Antibody Fv variants against a salmon kininogen domain

The target is a cystatin kininogen-type domain of Salmo salar kininogen: VESEDLKDPLTYSITRFNADSDSSHHFILNSVGFATRQVVAGFRYRLMFDMRKSNCSKADHKELNDECHPDPDVELAHCNSTVDVAPWRHETAEANVECAPGPLD

The starting Fv, numbered sequentially along each chain (H: heavy, L: light, target residues unprefixed): VH: EVQLVQSGAEVKKPGESLKISCKGSGYTLPVSAIGWVRQMPGKGLEWMGDIDPSKSKTYYSEKFKVQVTISADKSISTAYLQWSSLKASDTAMYYCARYIIFLSRAFDYWGQGTLVTVSS VL: DIVMTQTPLSLSVTPGQPASISCRSSQSLLNKKGRSLLHWYLQKPGQSPQLLIYEASKRDEGVPDRFSGSGSGTDFTLKISRVEAEDVGVYYCMQTFGSSWTFGQGTKVEIK

In silico complex, binder last:
Amino acid sequence: VESEDLKDPLTYSITRFNADSDSSHHFILNSVGFATRQVVAGFRYRLMFDMRKSNCSKADHKELNDECHPDPDVELAHCNSTVDVAPWRHETAEANVECAPGPLD
Amino acid sequence: EVQLVQSGAEVKKPGESLKISCKGSGYTLPVSAIGWVRQMPGKGLEWMGDIDPSKSKTYYSEKFKVQVTISADKSISTAYLQWSSLKASDTAMYYCARYIIFLSRAFDYWGQGTLVTVSS
Amino acid sequence: DIVMTQTPLSLSVTPGQPASISCRSSQSLLNKKGRSLLHWYLQKPGQSPQLLIYEASKRDEGVPDRFSGSGSGTDFTLKISRVEAEDVGVYYCMQTFGSSWTFGQGTKVEIK
Repeated sequence: VESEDLKDPLTYSITRFNADSDSSHHFILNSVGFATRQVVAGFRYRLMFDMRKSNCSKADHKELNDECHPDPDVELAHCNSTVDVAPWRHETAEANVECAPGPLD
Repeated sequence: EVQLVQSGAEVKKPGESLKISCKGSGYTLPVSAIGWVRQMPGKGLEWMGDIDPSKSKTYYSEKFKVQVTISADKSISTAYLQWSSLKASDTAMYYCARYIIFLSRAFDYWGQGTLVTVSS
Repeated sequence: DIVMTQTPLSLSVTPGQPASISCRSSQSLLNKKGRSLLHWYLQKPGQSPQLLIYEASKRDEGVPDRFSGSGSGTDFTLKISRVEAEDVGVYYCMQTFGSSWTFGQGTKVEIK
């Protein structure tokens, strides 16, 4: 799986995590451990990655942007995500993300 | 910050064409879509349709699909709502609103509205 | 089309008292991942609508915690634990489950 192929499913996963998270800060991608892509009725990505807390608070930044950088107070989460993509549907993509504290194993 | 700025109010006569715009600004994820919502005077909200500019994919309410055209120019982050021939019944406030395609599709940012008045 | 029915259509509330608005859909809004694709908006007088609650129960950033949403499937409720003067306006539920998206009729909330 090429790294460019992972841009969209990772973006979907990170955005869903930040939307569902109780953290006061947005998290950003730290590293990718494993990724697969399966052809179904569309594509199914399975991703393993970790994230780190960024210096962008949700109060000051409703969305991540390119100016969000790693926070000096290091906080990590390791995540498994399944992203289903069906470009022909109005519900084009959906990510399910499960995370726990700490880095990838 | 994400903002949606709509073109100004329009006063038109029946039979005239019209194209109104909605320009997005601020940092957004590449999967933002723009929807159009009509509010007739004293009435509720009606979804007209939406567009994902990155895929040039447009969705219409059955009620509106033959009445309007929704389009976008990705290079200037602008969506459009267009009539070829206005009717008096098109008098309404028109809002554009953003949603993130892969989330709940809730409209989390709204434009200020464009009032369209169509009268003889 | 999925029909969204709000009750009541009008509500007059003493400041500081709770308010509750019901939204009922003609079919289930629960997707296969367990998310209810039902959202609540407030349109204050003279303003654009603003998002309050998404996916039935999640508050948008910056929305006061006196607003809460509940329900799943076909029956949904928006509650305001203590109504304030700034909460006046028309509340709409909206579904994004179907291929066509629909709003409820709106519930006008006024201070008595």

All structures and binding changes here are computed predictions, not measurements.

1. Binding-wise, the variant with glycine in place of H:Tyr59, in CDR-H2, is predicted to be impaired, so the starting design remains the parent. The tyrosine lies against Arg89 and His90 and hydrogen-bonds to the Arg89 backbone. Glycine has no side chain to support this target loop, a likely cause, though the variant cannot be placed reliably.

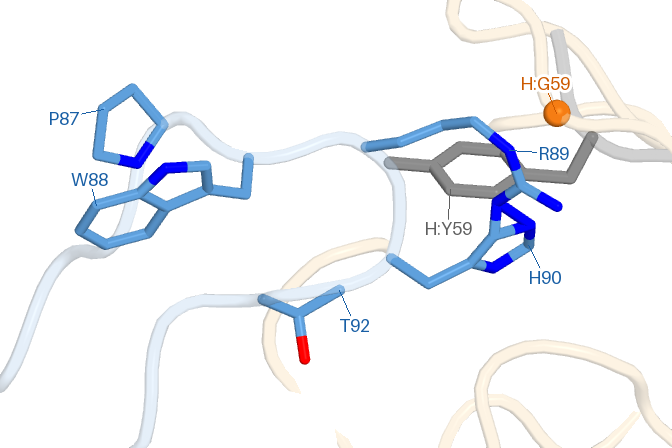
Glycine (orange) in place of H:Tyr59 (gray), with target residues including Arg89 and His90 in blue. Throughout, dashed lines are the polar contacts of just the one model drawn; the text goes by what most predictions agree on, which may be fewer bonds.

2. Serine in place of H:Lys55 (CDR-H2), with asparagine in place of L:Lys58 (CDR-L2), greatly weakens predicted binding and is dropped. In the parent, H:Lys55 hydrogen-bonds to Thr92, and L:Lys58 forms a salt bridge with Asp20 despite lying near Arg16. The new complex is too uncertain to interpret, and either loss could be responsible.

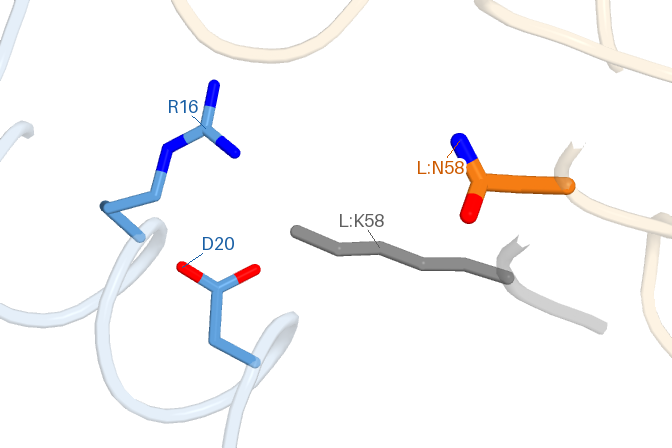
Asparagine in place of L:Lys58, with Arg16 and Asp20.

3. The variant with arginine in place of L:Lys33 (CDR-L1) is a keeper, predicted to bind slightly better. Arginine preserves the salt bridge to Asp84 and the packing against Glu94 and Asn96, although it comes near the like-charged Arg44. Its broad guanidinium group may suit this strand surface a little better.

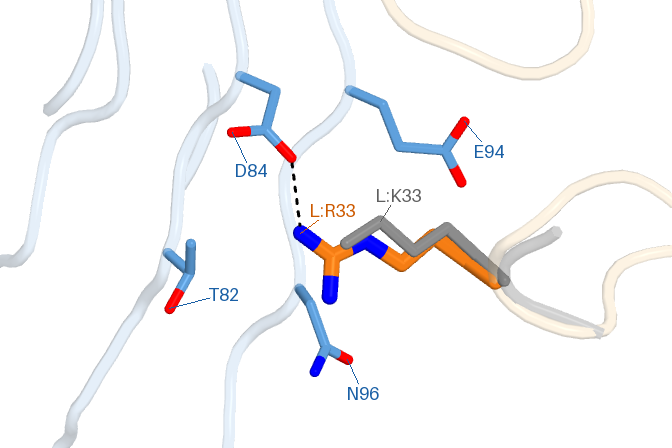
Arginine in place of L:Lys33, with Asp84, Glu94 and Asn96.

4. With histidine in place of H:Phe102 (CDR-H3), the binder is predicted to underperform the parent, which stays. Phenylalanine rests against Tyr12 and Thr15 on the helix and Ala93 on the strand. Histidine hydrogen-bonds to Tyr12 and the Ala93 backbone and touches Thr92, but leaves Thr15. Those bonds probably do not repay the cost of burying a polar ring.

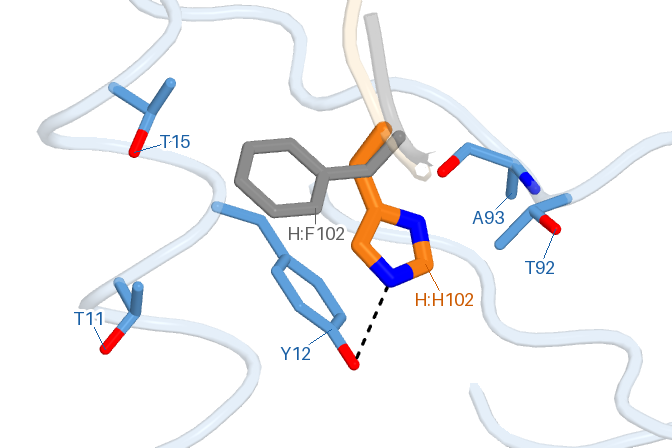
Histidine in place of H:Phe102, with Tyr12, Thr15, Thr92 and Ala93.

5. Isoleucine in place of H:Pro30 (CDR-H1), histidine in place of H:Ser54 (CDR-H2) and valine in place of H:Phe102 come together. Predicted binding is improved, and this becomes the parent. Positions 30 and 54 previously held no lasting contact; now isoleucine lies along Lys7, Asp8 and Thr11, and histidine hydrogen-bonds to Asp8. Valine keeps Tyr12 and Thr15, trades Ala93 for Glu94 and Ala95, and bonds to Arg16 through its backbone. Wider helix coverage or a better fit between helix and strand could each explain the gain.

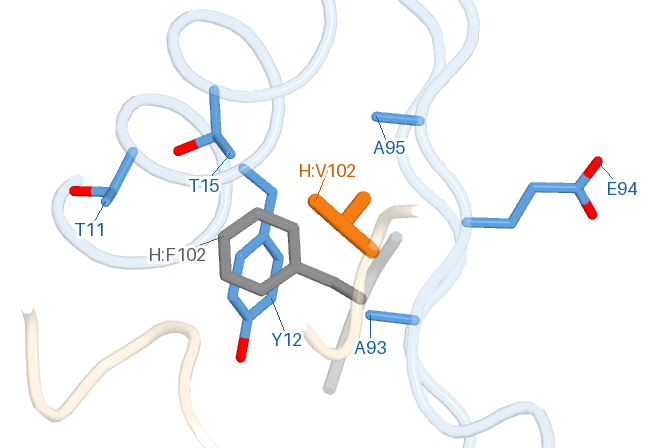
Valine in place of H:Phe102, with Tyr12, Thr15 and Ala93 to Ala95.

6. Combining glutamine in place of H:Lys57 (CDR-H2), phenylalanine in place of H:Val102 and asparagine in place of L:Ser36 (CDR-L1) sharply weakens modelled binding, and none is kept. Glutamine swaps packing against Pro87 for a bond to its backbone, while neither residue at L:36 engages the target. Phenylalanine touches Arg16 and Ala93 but gives up Glu94 and Ala95, and H:Ile30 leaves Lys7 and Thr11. The bulkier ring may unsettle the fit along the helix, though its effect is not isolated.

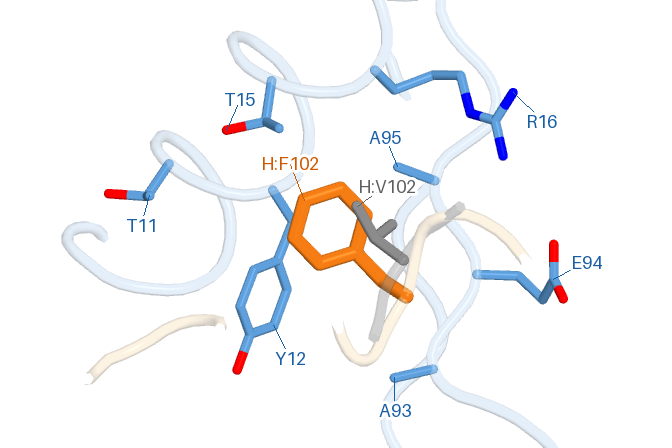
Phenylalanine in place of H:Val102, with Tyr12, Thr15, Arg16 and Ala93 to Ala95.

7. The variant with threonine in place of H:Ile30 and lysine in place of L:Arg35 (CDR-L1) is dropped, as it is expected to bind slightly worse. The smaller, more polar threonine only grazes Thr11 and Tyr12, where isoleucine covers Lys7, Asp8 and Thr11. In this parent L:Arg35 merely sits near Arg16, and lysine finds no partner. Reduced helix packing is a plausible cause.

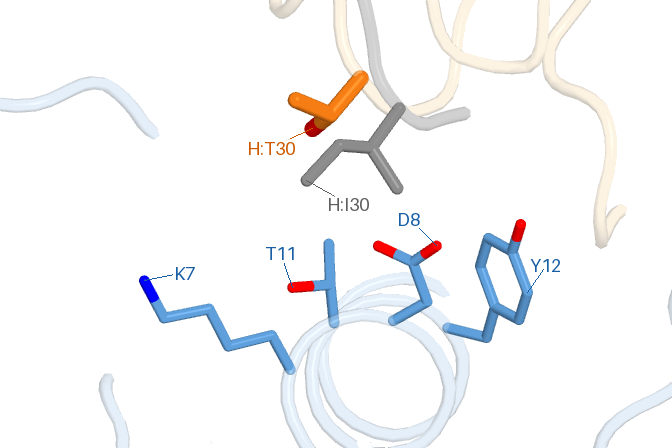
Threonine in place of H:Ile30, with Lys7, Asp8, Thr11 and Tyr12.

8. With aspartate in place of H:Lys57 and, in CDR-L3, arginine in place of L:Phe97, aspartate in place of L:Ser99 and proline in place of L:Ser100, the binder slightly outperforms the parent in the prediction. All four edits carry forward. Arginine forms a salt bridge with Glu91, which phenylalanine only brushes. L:Asp99 packs and hydrogen-bonds with His90, where serine offers just a backbone bond. H:Asp57 loosens contact with Pro87 and L:100 stays off the target, so the gain may come from complementing His90 and Glu91.

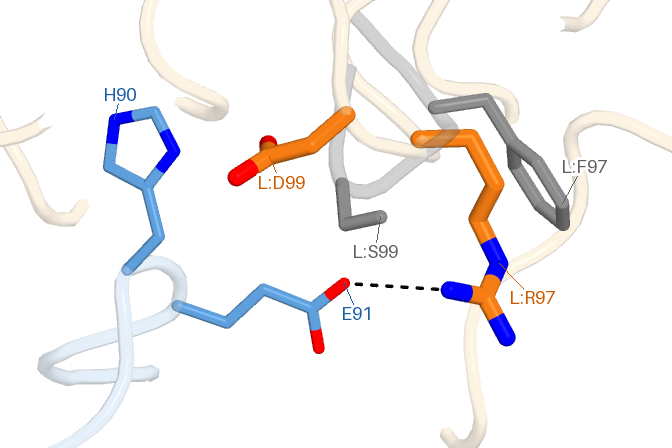
Aspartate in place of L:Ser99 and arginine in place of L:Phe97, with His90 and Glu91.

9. For the variant with isoleucine in place of L:Glu55 (CDR-L2), computed binding is impaired, and glutamate stays. Its carboxylate pairs with Arg16, whereas isoleucine makes no lasting contact. Since L:Arg35 and L:Lys58 can both lie near Arg16, the acid probably also eases a crowding of positive charge.

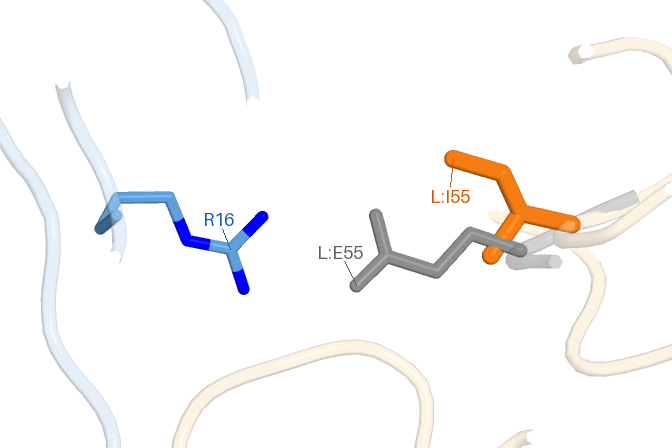
Isoleucine in place of L:Glu55, with Arg16.

10. Tyrosine in place of H:Val31 (CDR-H1), with glutamate in place of H:Tyr109 (CDR-H3), improves predicted binding and gives the new parent. Valine reaches only Tyr12; tyrosine spans Asp8, Thr11 and Tyr12 and hydrogen-bonds to Asp8, which H:His54 and H:Lys55 release. Glutamate keeps the packing against Lys62 and adds a salt bridge to it. Both edits look chemically well matched, and their shares cannot be separated.

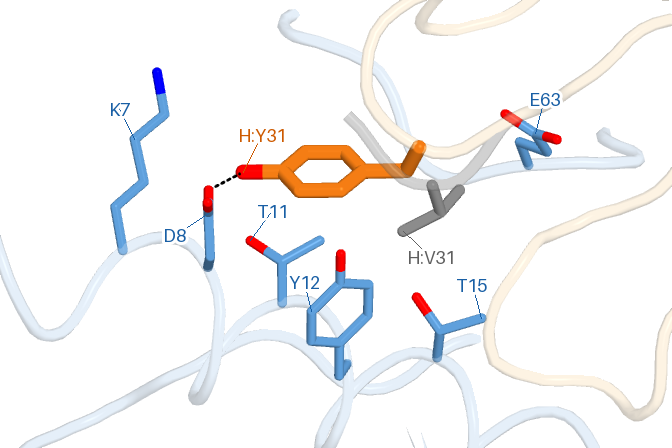
Tyrosine in place of H:Val31, with Asp8, Thr11 and Tyr12.

11. This variant has serine in place of H:Tyr31, threonine in place of H:Tyr59, aspartate in place of H:Leu103 (CDR-H3) and tyrosine in place of L:Glu61 (CDR-L2). It is one to drop, predicted to bind far worse. Serine retains only a glancing contact with Tyr12. Threonine still meets Arg89 and His90 but loses the bonds to their backbone. Aspartate exchanges leucine's packing along Thr15, Arg16 and Ala19 for an Arg16 salt bridge and bonds to the strand, while L:Tyr61 spreads from Lys58 to Lys62. The binder shifts on the target, and the new contacts apparently cannot replace the lost packing.

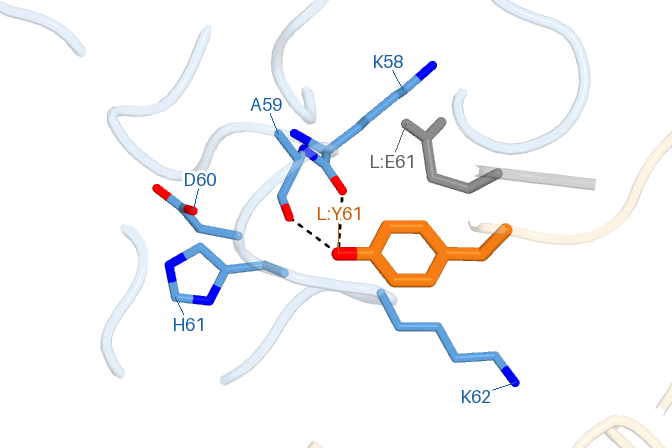
Tyrosine in place of L:Glu61, with the target's Lys58 to Lys62.

12. With glutamate in place of both H:Ile100 (CDR-H3) and H:Val102, and tyrosine in place of both H:Leu103 and L:Glu61, the binder is predicted to fall far below the parent and is set aside. H:Glu100 turns a marginal contact into a negative charge beside Glu63. H:Glu102 keeps Tyr12 and Thr15 but loses Ala93 through Ala95. H:Tyr103 retains leucine's packing and adds bonds to Arg16 and Asp20, and L:Tyr61 bonds to the backbone of Lys58 and Ala59. The acids therefore seem the likelier culprits, through repulsion and buried charge.

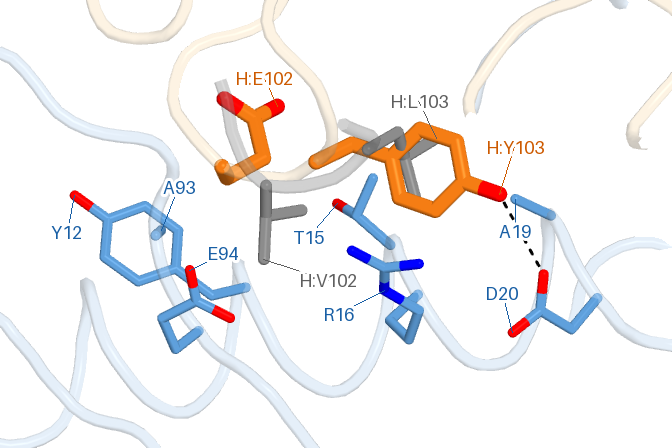
Glutamate in place of H:Val102 and tyrosine in place of H:Leu103, with Tyr12, Thr15, Arg16 and Asp20.

13. Here valine in place of H:Tyr31 joins proline in place of H:Val102, tyrosine in place of H:Glu109 and lysine in place of L:Arg35. Modelled binding is severely impaired, and the parent stands. The reversions at H:31 and H:109 give up their hold on Asp8 and Thr11 and their salt bridge to Lys62. Proline keeps the helix contacts but loses the strand. In this parent L:Arg35 lies against Arg16, pairs with Glu94 and bonds to the Ala95 backbone, none of which lysine reproduces. The binder shifts, perhaps because several anchors go at once.

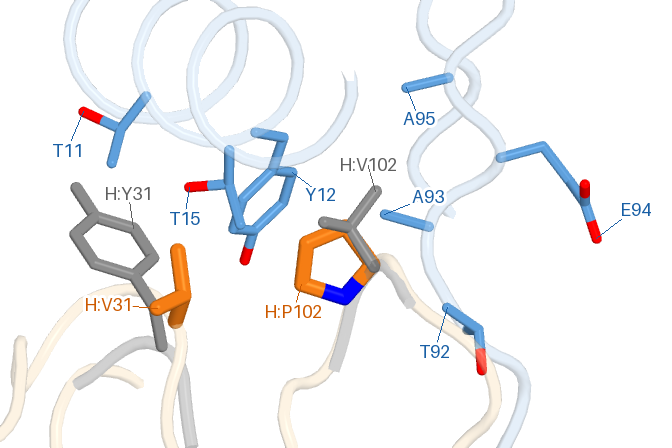
Proline in place of H:Val102 and valine in place of H:Tyr31, with Thr11, Tyr12, Thr15 and Thr92 to Ala95.

14. Proline in place of H:Arg105 (CDR-H3), lysine in place of L:Arg35, asparagine in place of L:Asp99 and phenylalanine in place of L:Trp101 (CDR-L3) together greatly weaken predicted binding and are discarded. Proline loses arginine's contact with Glu91 and may constrain the loop. Lysine again misses Glu94 and Ala95. Phenylalanine still rests against His90, as tryptophan does, but asparagine hardly reaches it. The damage probably accumulates along this stretch of the target.

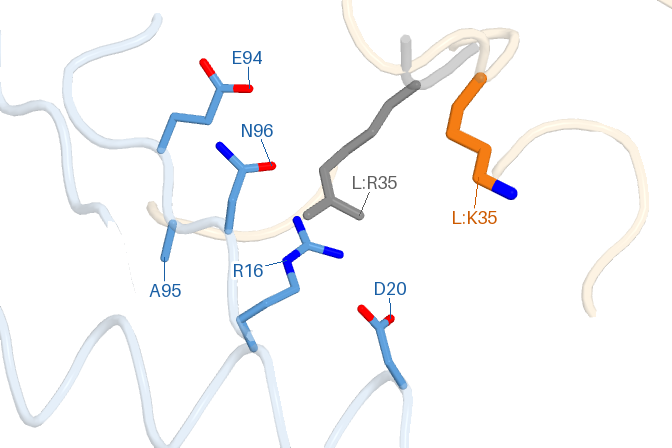
Lysine in place of L:Arg35, with Arg16, Glu94 and Ala95.

15. The variant with valine in place of H:Tyr31, aspartate in place of L:Asn31 (CDR-L1) and asparagine in place of L:Asp99 is dropped, with far worse binding expected. Valine touches Tyr12 and Thr15 but not Asp8 or Thr11. Aspartate replaces a hydrogen bond to Glu94 with a like charge, and asparagine again loosens the hold on His90. The light-chain edits preserve size, so any part they play probably reflects charge and hydrogen bonding.

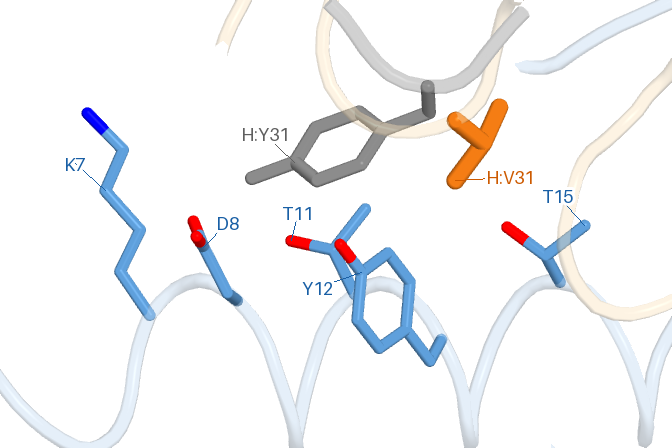
Valine in place of H:Tyr31, with Asp8, Thr11, Tyr12 and Thr15.

The best design is variant 10, which also carries the edits of variants 3, 5 and 8. Its interface is modelled with confidence, and it is predicted to bind far better than the start: VH: EVQLVQSGAEVKKPGESLKISCKGSGYTLIYSAIGWVRQMPGKGLEWMGDIDPHKSDTYYSEKFKVQVTISADKSISTAYLQWSSLKASDTAMYYCARYIIVLSRAFDEWGQGTLVTVSS VL: DIVMTQTPLSLSVTPGQPASISCRSSQSLLNKRGRSLLHWYLQKPGQSPQLLIYEASKRDEGVPDRFSGSGSGTDFTLKISRVEAEDVGVYYCMQTRGDPWTFGQGTKVEIK

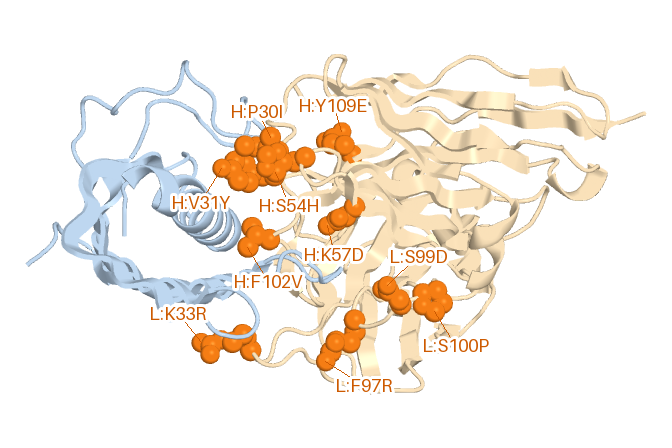
The final complex, with the target pale blue, the binder pale orange and side chains that differ from the start as orange spheres.

Along the target's helix, the predictions favor broad packing: tyrosine at H:31 across Asp8, Thr11 and Tyr12, a compact nonpolar valine at H:102 between helix and strand, and leucine at H:103. Around His90 they favor tyrosine at H:59 and aspartate at L:99, alongside the retained H:Trp47, H:Asp50 and L:Trp101. Elsewhere they favor complementary partners: L:Glu55 for Arg16, L:Lys58 for Asp20, acids such as H:Glu109 for Lys62, and L:Asn31, L:Arg33 and L:Arg35 around Glu94.

Single edits argue against glycine at H:59, histidine at H:102 and isoleucine at L:55. Combined edits suggest, less directly, avoiding small side chains at H:31, bulk or charge at H:102, lysine at L:35, and acids beside Glu63 or Glu94. Extra hydrogen bonds alone are a poor guide here, since several variants gain them and are still predicted to bind worse.